The target is a peroxiredoxin-like protein from Planctomycetia.

Target sequence: MSDSNGNVVIILTAGKADNGKNATMAFSCGVSSLAIAKPTVIFLTSDGAVWGFDGSALGIAVQGFPPLEALIENYLQEGGRIILCSVCSRTCSAGKPSDMYPTKTLSGIEIGGFATVLDLAIGGTTISF

Starting minibinder sequence: GDEEMLQILLEGAKAIQDKMLRKAARELGASPEELARMRKEFKLQRKMMADWFREIMAEKRNN

The predicted pose of the binder on its target:
């Protein structure tokens, strides 16, 4: 039980500046990973913390891929984990307090730190976007 | 690393697409010609996903 580590850890650092290109690929990898039964975590840090907030993916559609909000919803529905970096939410302008107070985080996400992500990555597959 | 994630991306996409092909054949009565067309389109989609993945990783190496 505790011996196997088939974890896939995806670190998403890119926000909205690239028009959702990196986020779209990150969640596509996450959906694909779940489709072959790999436990998967997407860690939202740096500018990527923006994706942890409700409504952030609205209107973002990269040609050739499903809309980002649909990718995120599918990822969660299939059992994917999203961890929002607590440190980044305190220091990052993308998640500044005034925007957060009237807006919820995505339903079903977790709040966590780098130590949690590092523990999950040991013996698994890791990539950053 | 990058190669492992690319393999996961493509294997997962193929698994999803193969389920869609089986549904089209069994439930929607797709003809052999329609299935062949869908299979070609799915292969092109996977190639585009791979090309885009490699482009993103190449951009990171240049930055």
């Amino acid at each position: 039980m505790s011996d196997s580590n088939g974890n896939v850890v995806i670190i998403l650092t890119a926000g909205k500046a690239d028009n959702g290109k990196n986020a779209t690929m990150a969640f596509s990898c996450g959906v694909s990973s779940l489709a072959i039964a790999k436990p998967t975590v997407i860690f939202l840090t740096s500018d990527g913390a923006v994706w942890g907030f409700d409504g952030s993916a609205l209107g973002i559609a990269v040609q050739g891929f499903p809309p980002l909000e649909a990718l995120i919803e599918n990822y969660l529905q299939e059992g994917g984990r999203i961890i929002l970096c607590s440190v980044c939410s305190r220091t990052c302008s993308a998640g500044k307090p005034s925007d957060m107070y009237p807006t919820k985080t995505l339903s079903g996400i977790e709040i966590g730190g780098f130590a949690t992500v590092l523990d999950l990555a040991i013996g698994g597959t890791t990539i950053s976007f | 690393g990058d190669e492992e994630m690319l393999q996961i991306l493509l294997e997962g996409a193929k698994a999803i697409q193969d389920k869609m092909l089986r549904k089209a054949a069994r439930e929607l009565g797709a003809s052999p010609e329609e299935l062949a067309r869908m299979r070609k389109e799915f292969k092109l989609q996977r190639k585009m996903m791979a090309d885009w993945f490699r482009e993103i990783m190449a951009e990171k190496r240049n930055n």

All structures and changes in binding described here are computed predictions, not laboratory measurements.

## Mutant 1

In the presence of I8T, W52L, F53I and M57Y, predicted binding is greatly diminished, and no reliable complex emerges. In the starting design, which remains the current lead, Trp52 and Phe53 cover a largely nonpolar target surface that includes Met25, Phe65 and Phe129. Shrinking both while making Ile8 and Met57 more polar may sacrifice too much packing, but no single edit can be blamed.

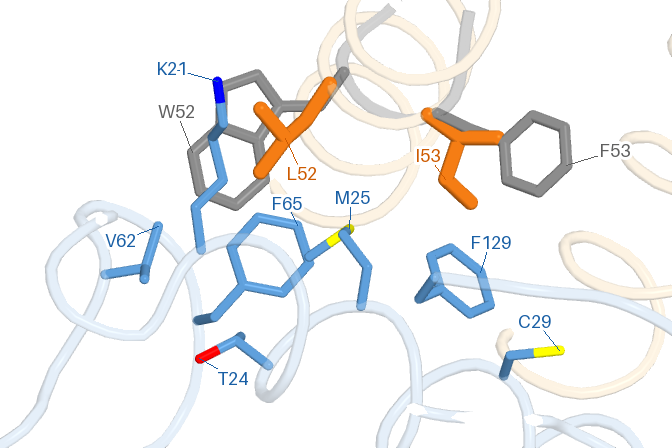
W52L and F53I near target Met25, Phe65 and Phe129, with old side chains in gray, new ones in orange and target residues in blue. In every panel, a dashed line is a polar contact in that particular model; only those that persist from model to model count as bonds in the text.

## Mutant 2

With E4Q, M49A, M57F and K60E, the binder is predicted to bind far more weakly than the current lead, and its placement is uncertain. Alanine probably cannot reach target Phe65 as Met49 does, and glutamate reverses the charge of Lys60, which hydrogen-bonds to the backbone of target Ser128.

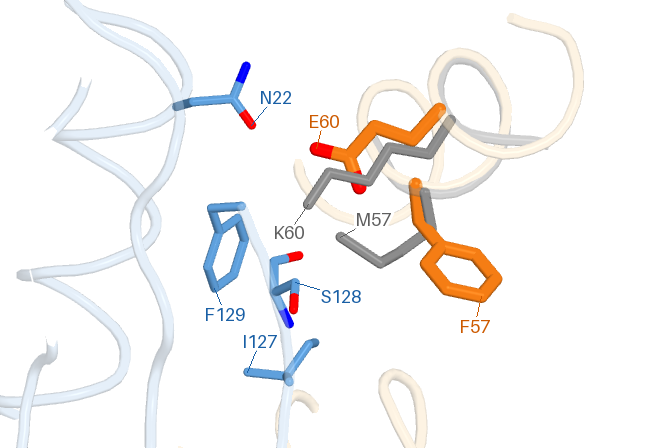
M57F and K60E, overlaid on the current lead's pose, near target Ile127, Ser128 and Phe129.

## Mutant 3

Carrying D2V, E11Y and G12Q, the design is expected to be a much weaker binder than the current lead. Binder Glu11 rests on target Ile36, and Gly12 grazes Ser32, Ala35 and Ile36 of the same target helix. Larger side chains may crowd that helix, although there is no dependable pose to confirm this.

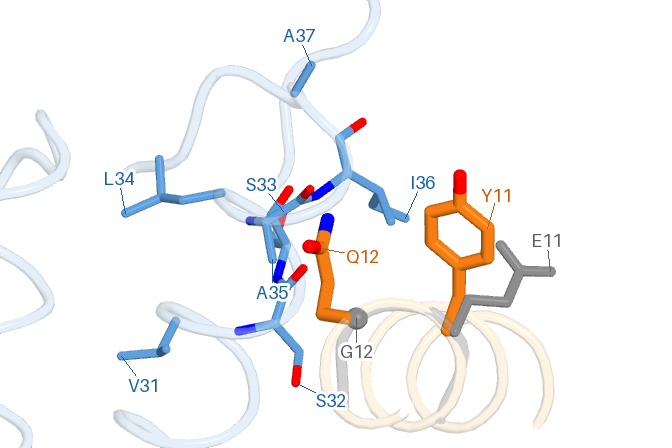
G12Q and E11Y, overlaid on the current lead's pose, near target Ser32, Ala35 and Ile36.

## Mutant 4

When I8R and G12N are modeled, the complex is strongly destabilized and has no well-defined arrangement. Binder Ile8 normally nestles among target Ser33, Ile36, Lys38 and Thr125. Arginine would bring a positive charge near that lysine, and asparagine would add bulk where glycine allows a close approach.

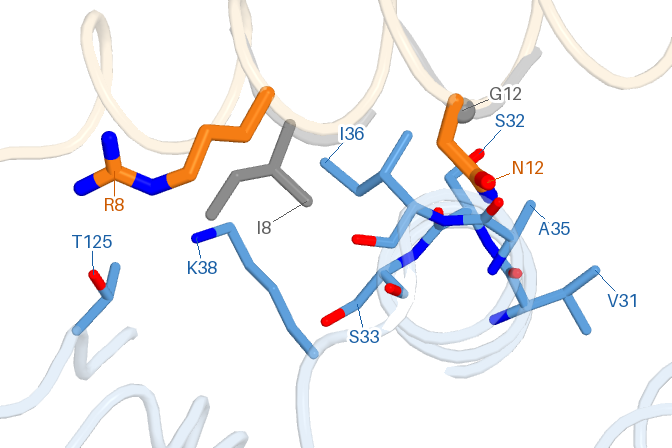
I8R and G12N, overlaid on the current lead's pose, near target Ser33, Ile36 and Lys38.

## Mutant 5

D2W, I8K, G12S and F53I on the binder send predicted binding sharply down against the current lead. The new contacts cannot be assigned reliably. Plausible costs are a charge in place of nonpolar Ile8 and loss of the Phe53 ring from target Met25, Cys29, Ile127 and Phe129.

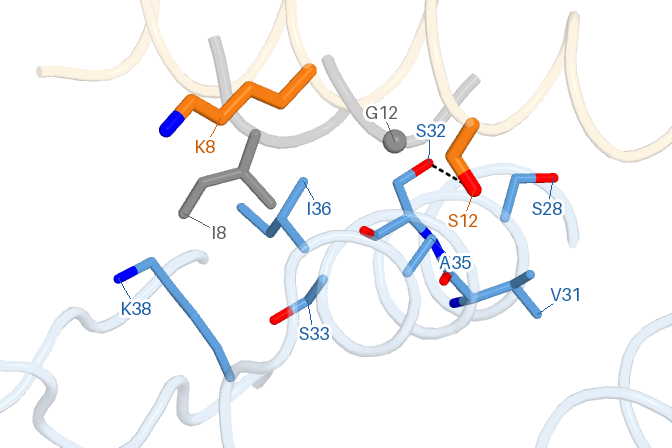
I8K and G12S with target Ser32, Ile36 and Lys38.

## Mutant 6

Judged against the current lead, the I8D, A13E and M48L mutant has a far looser predicted hold, with no settled pose. Aspartate would be costly to bury in the space Ile8 fills. Glutamate adds another charge where binder Ala13 makes a backbone hydrogen bond to target Ser32.

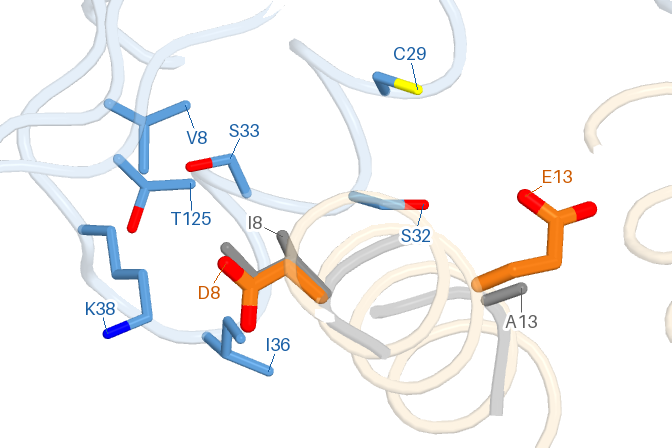
I8D and A13E, overlaid on the current lead's pose, near target Ser32, Ile36 and Lys38.

## Mutant 7

In the presence of L9I, A15M and I56S, modeled binding appears greatly diminished, and the binder cannot be placed with confidence. Serine probably forfeits the packing of binder Ile56 against target Lys21, Met25 and Phe129. Isoleucine, which branches nearer the backbone, may also fit target Ser28 and Cys29 less well than Leu9 does.

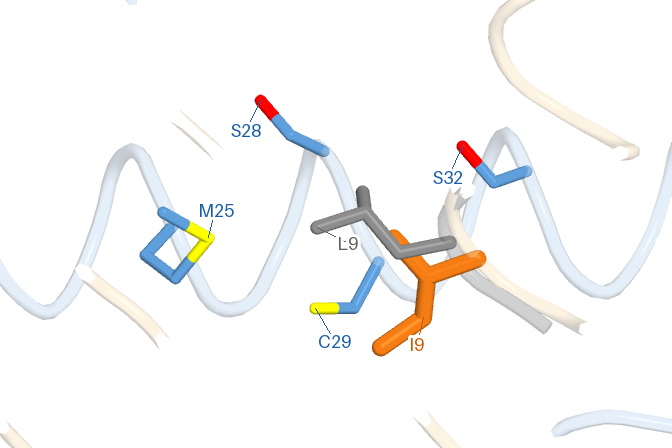
L9I with target Met25, Ser28, Cys29 and Ser32.

## Mutant 8

With L9W, I16F, E55R and E59D, the binder is computed to bind far more weakly than the current lead, in no clear orientation. Aromatic rings may be too large where binder Leu9 and Ile16 meet the target helix. The other edits shorten the salt-bridge partner of target Lys21 and put a like charge near that lysine.

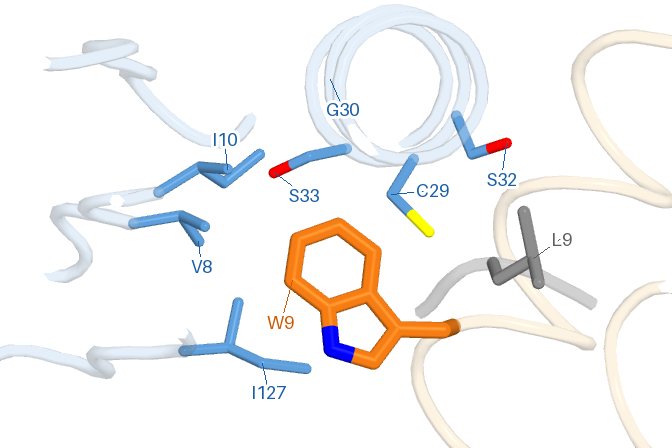
L9W with target Val8, Cys29, Ser32 and Ile127.

## Mutant 9

Carrying M5R and K60H, the design is predicted to be a much weaker binder than the current lead, and its pose is unresolved. Binder Met5 lies against target Val8, Cys29 and Ile127, a nonpolar patch unlikely to welcome arginine. Histidine may also miss the hydrogen bond from binder Lys60 to target Ser128.

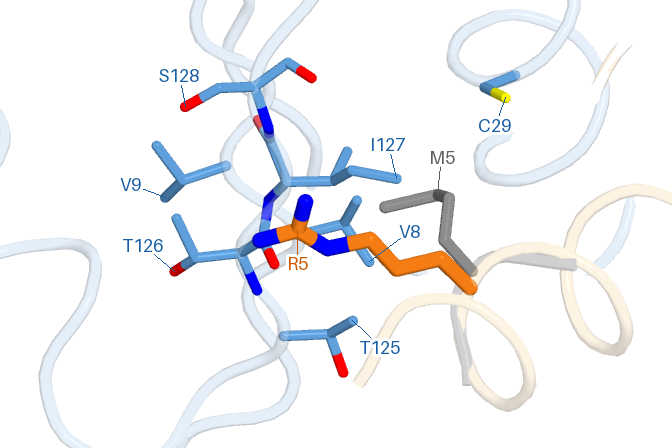
M5R, overlaid on the current lead's pose, near target Val8, Cys29 and Ile127.

## Mutant 10

When D2E and L44N are modeled, the complex is stabilized, and this mutant becomes the current lead. Binder Glu2 only brushes target Ile127, as Asp2 does, and position 44 makes no persistent contact in either form. Binder Lys60 gains a hydrogen bond to target Asn22, but contacts at the edited sites do not explain the improvement.

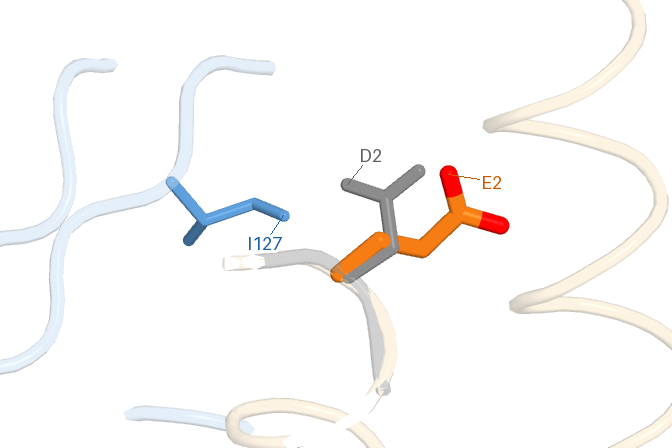
D2E beside target Ile127.

## Mutant 11

M20Q, R37E and W52L on the binder move predicted binding up against the current lead, and all three are carried forward. Only position 52 steadily touches the target: tryptophan meets target Lys21, Val62 and Phe65, whereas leucine meets Lys21, Met25 and Phe65. Binder Leu9 now reaches target Met25, and binder Ile56 reaches target Asn22. The smaller side chain may let the helices settle closer, though its effect is not isolated.

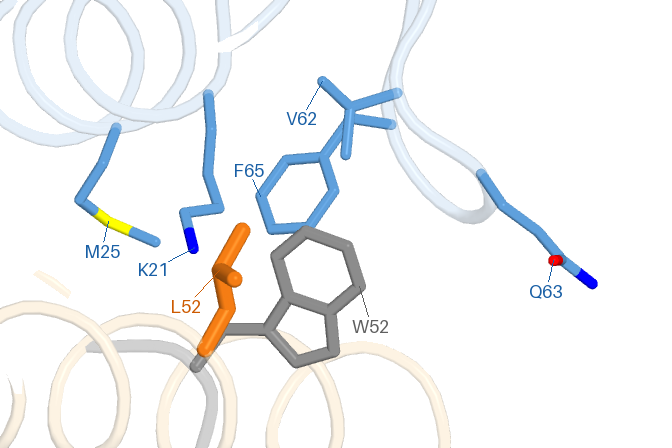
W52L with target Lys21, Met25, Val62 and Phe65.

## Mutant 12

Judged against the current lead, the E11K, L28D, K43A and M48I mutant has a firmer predicted hold, so it takes over as the lead. Binder Lys11 keeps the contact with target Ile36, Ile48 only skims target Phe65, and binder positions 28 and 43 make no lasting contact. The contacts offer no clear reason for the gain.

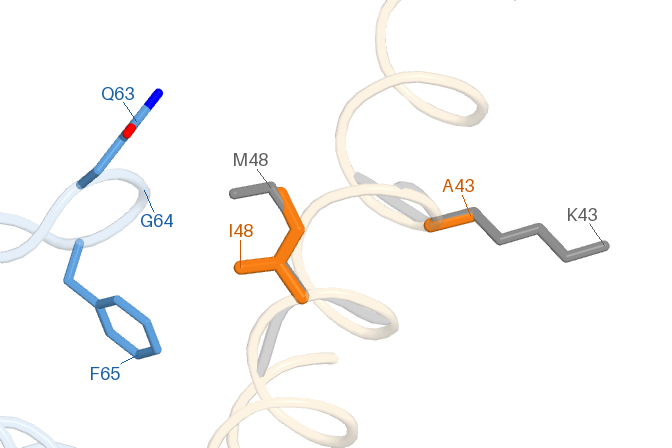
M48I and K43A with target Gln63, Gly64 and Phe65.

## Mutant 13

In the presence of G1D, A13V, I16V and L52Q, predicted binding is greatly diminished. Binder Gln52 retains target Phe65 but loses Lys21 and Met25, suggesting that a polar amide substitutes poorly for leucine. Binder Val13 also lacks the backbone hydrogen bond to target Ser32, and Val16 scarcely reaches target Ala35.

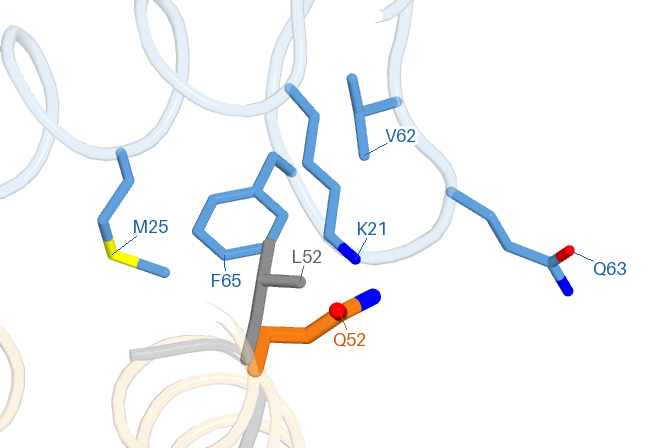
L52Q with target Lys21, Met25 and Phe65.

## Mutant 14

With M49E and E59V, the binder is expected to bind far more weakly than the current lead, and no trustworthy pose remains. Both edits seem to mismatch their surroundings. A charge replaces the methionine lying against target Phe65, and a nonpolar valine replaces the glutamate paired with target Lys21.

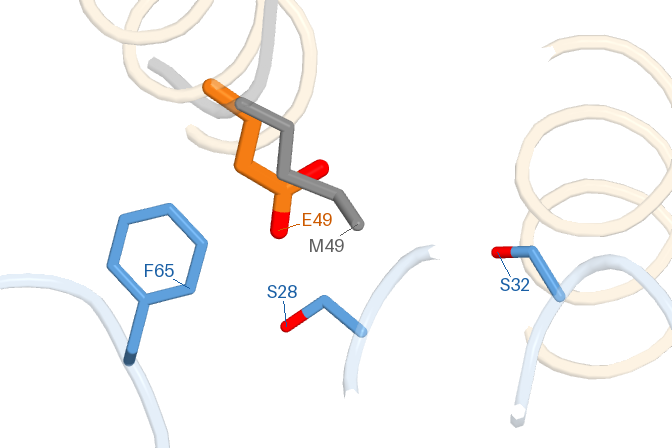
M49E, overlaid on the current lead's pose, near target Ser28, Ser32 and Phe65.

## Mutant 15

Carrying G1A, E4D, L52V and F53S, the design is predicted to be a much weaker binder than the current lead. Binder Val52 keeps only target Phe65, Ser53 keeps only target Met25, and Asp4 loses the hydrogen bond to target Thr125. Binder Met5 shifts from target Val8 and Cys29 toward Met25 and Phe129, perhaps into space vacated by the Phe53 ring.

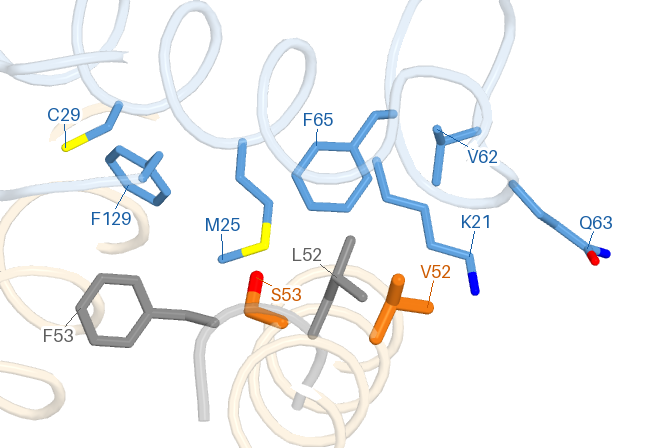
L52V and F53S with target Met25, Cys29, Phe65 and Phe129.

## Mutant 16

When M49I and F53H are modeled, the complex is strongly destabilized. Binder Ile49 still lies against target Phe65, but His53 touches only target Met25, giving up Cys29, Ile127 and Phe129. The smaller, more polar ring probably suits this patch poorly, although M49I may contribute too.

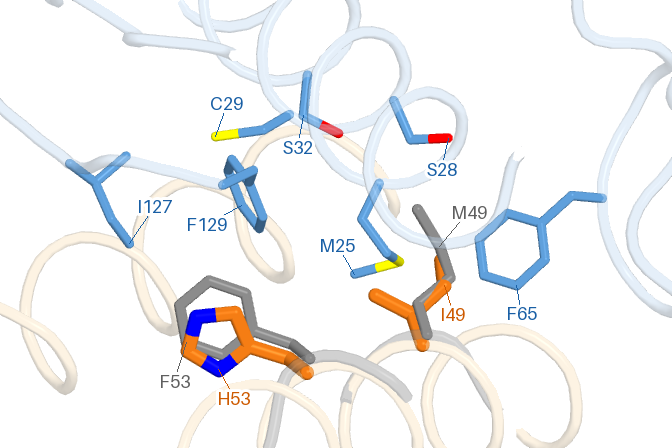
F53H and M49I with target Met25, Phe65, Ile127 and Phe129.

## Mutant 17

I16V, E55W and E59G on the binder bring predicted binding down against the current lead, in which Glu55 and Glu59 both form salt bridges with target Lys21. Trp55 leans on that lysine instead, and Gly59 makes no steady contact. The new packing apparently fails to offset the lost charge pairing and the fainter contact of binder Val16 with target Ala35.

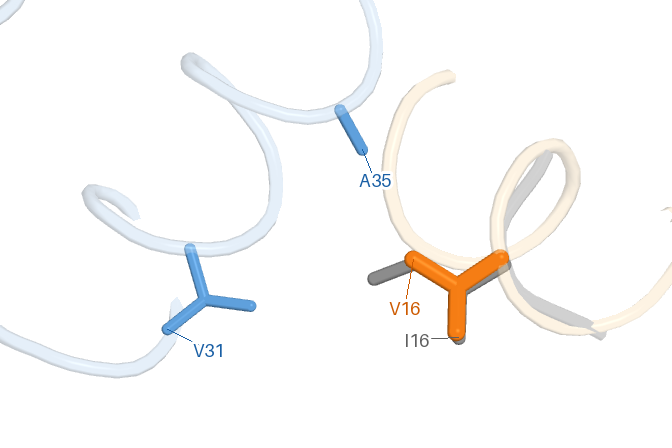
I16V with target Val31 and Ala35.

## Mutant 18

Judged against the current lead, the I16M, I56Q and M57L mutant has a far looser predicted hold. Binder Met16 adds a contact with target Val31, and Gln56 hydrogen-bonds to target Asn22. However, Gln56 leaves target Met25 and Phe129, Leu57 also leaves Phe129, and binder Glu55 loses its salt bridge. These losses seem to outweigh the gains.

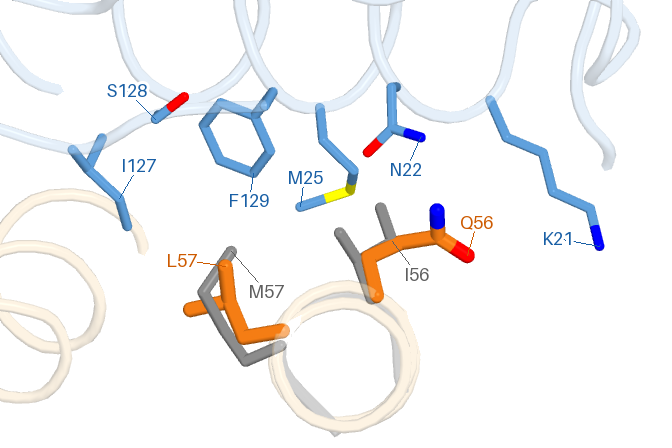
I56Q and M57L with target Asn22, Met25, Ile127 and Phe129.

## Mutant 19

In the presence of E2L, M49I and K60R, modeled binding appears greatly diminished. Binder Leu2 settles against target Ile127, Ile49 retains target Phe65, and Arg60 hydrogen-bonds to the backbone of target Ser128 instead of Asn22. Binder Leu9 loses target Met25, hinting at a shifted fit, but the contacts do not readily explain so large a drop.

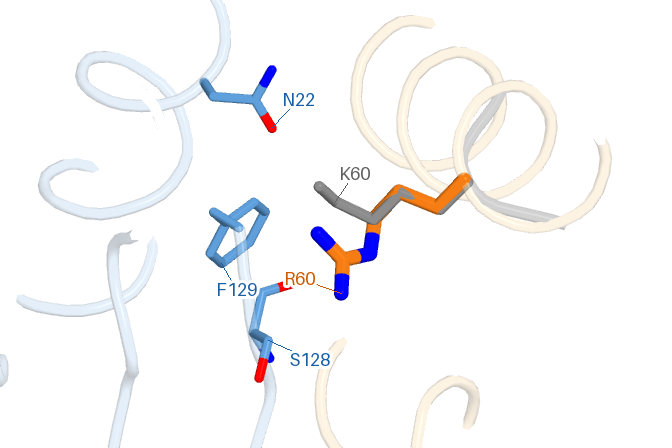
K60R with target Asn22, Ser128 and Phe129.

## What the target wants

The best design is mutant 12, which is predicted to bind far better than the start. It carries D2E, E11K, M20Q, L28D, R37E, K43A, L44N, M48I and W52L.

Final sequence: GEEEMLQILLKGAKAIQDKQLRKAAREDGASPEELAEMRKEFANQRKIMADLFREIMAEKRNN

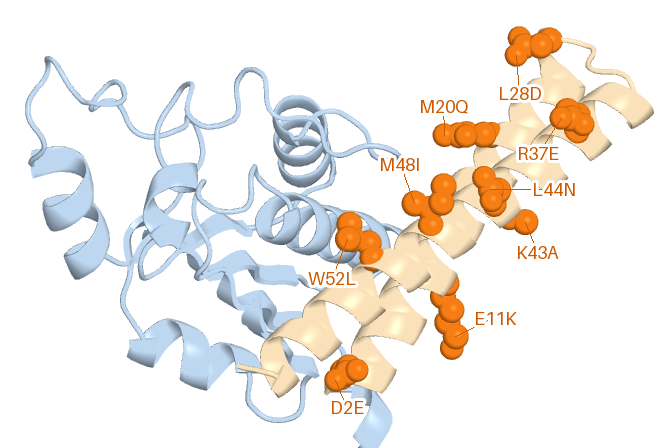
The whole final complex, with the target in pale blue, the binder in pale orange and side chains that differ from the start as orange spheres.

The predictions favor a nonpolar face spanning both binder helices. On the first, Met5 covers target Val8, Cys29 and Ile127, while Ile8, Leu9 and Ile16 follow the target helix from Met25 to Ile36, with small Gly12 and Ala13 between them. On the second, Met49 and Leu52 meet target Phe65, and Phe53, Ile56 and Met57 cover the patch formed by target Met25, Ile127 and Phe129. Leucine suffices at position 52, whereas every mutant replacing Phe53 fares much worse.

Around this core, the predictions favor polar partners: binder Glu4 for target Thr125, binder Glu55 and Glu59 for target Lys21, and binder Lys60 for target Asn22. They disfavor charged or polar residues in the core, added bulk at binder positions 12 and 13, and removal of the acidic partners of target Lys21. The predicted gains come from mutants that keep the core nonpolar and mostly alter residues at or beyond its edge. Because every mutant combines several edits, these preferences for individual positions remain inferences.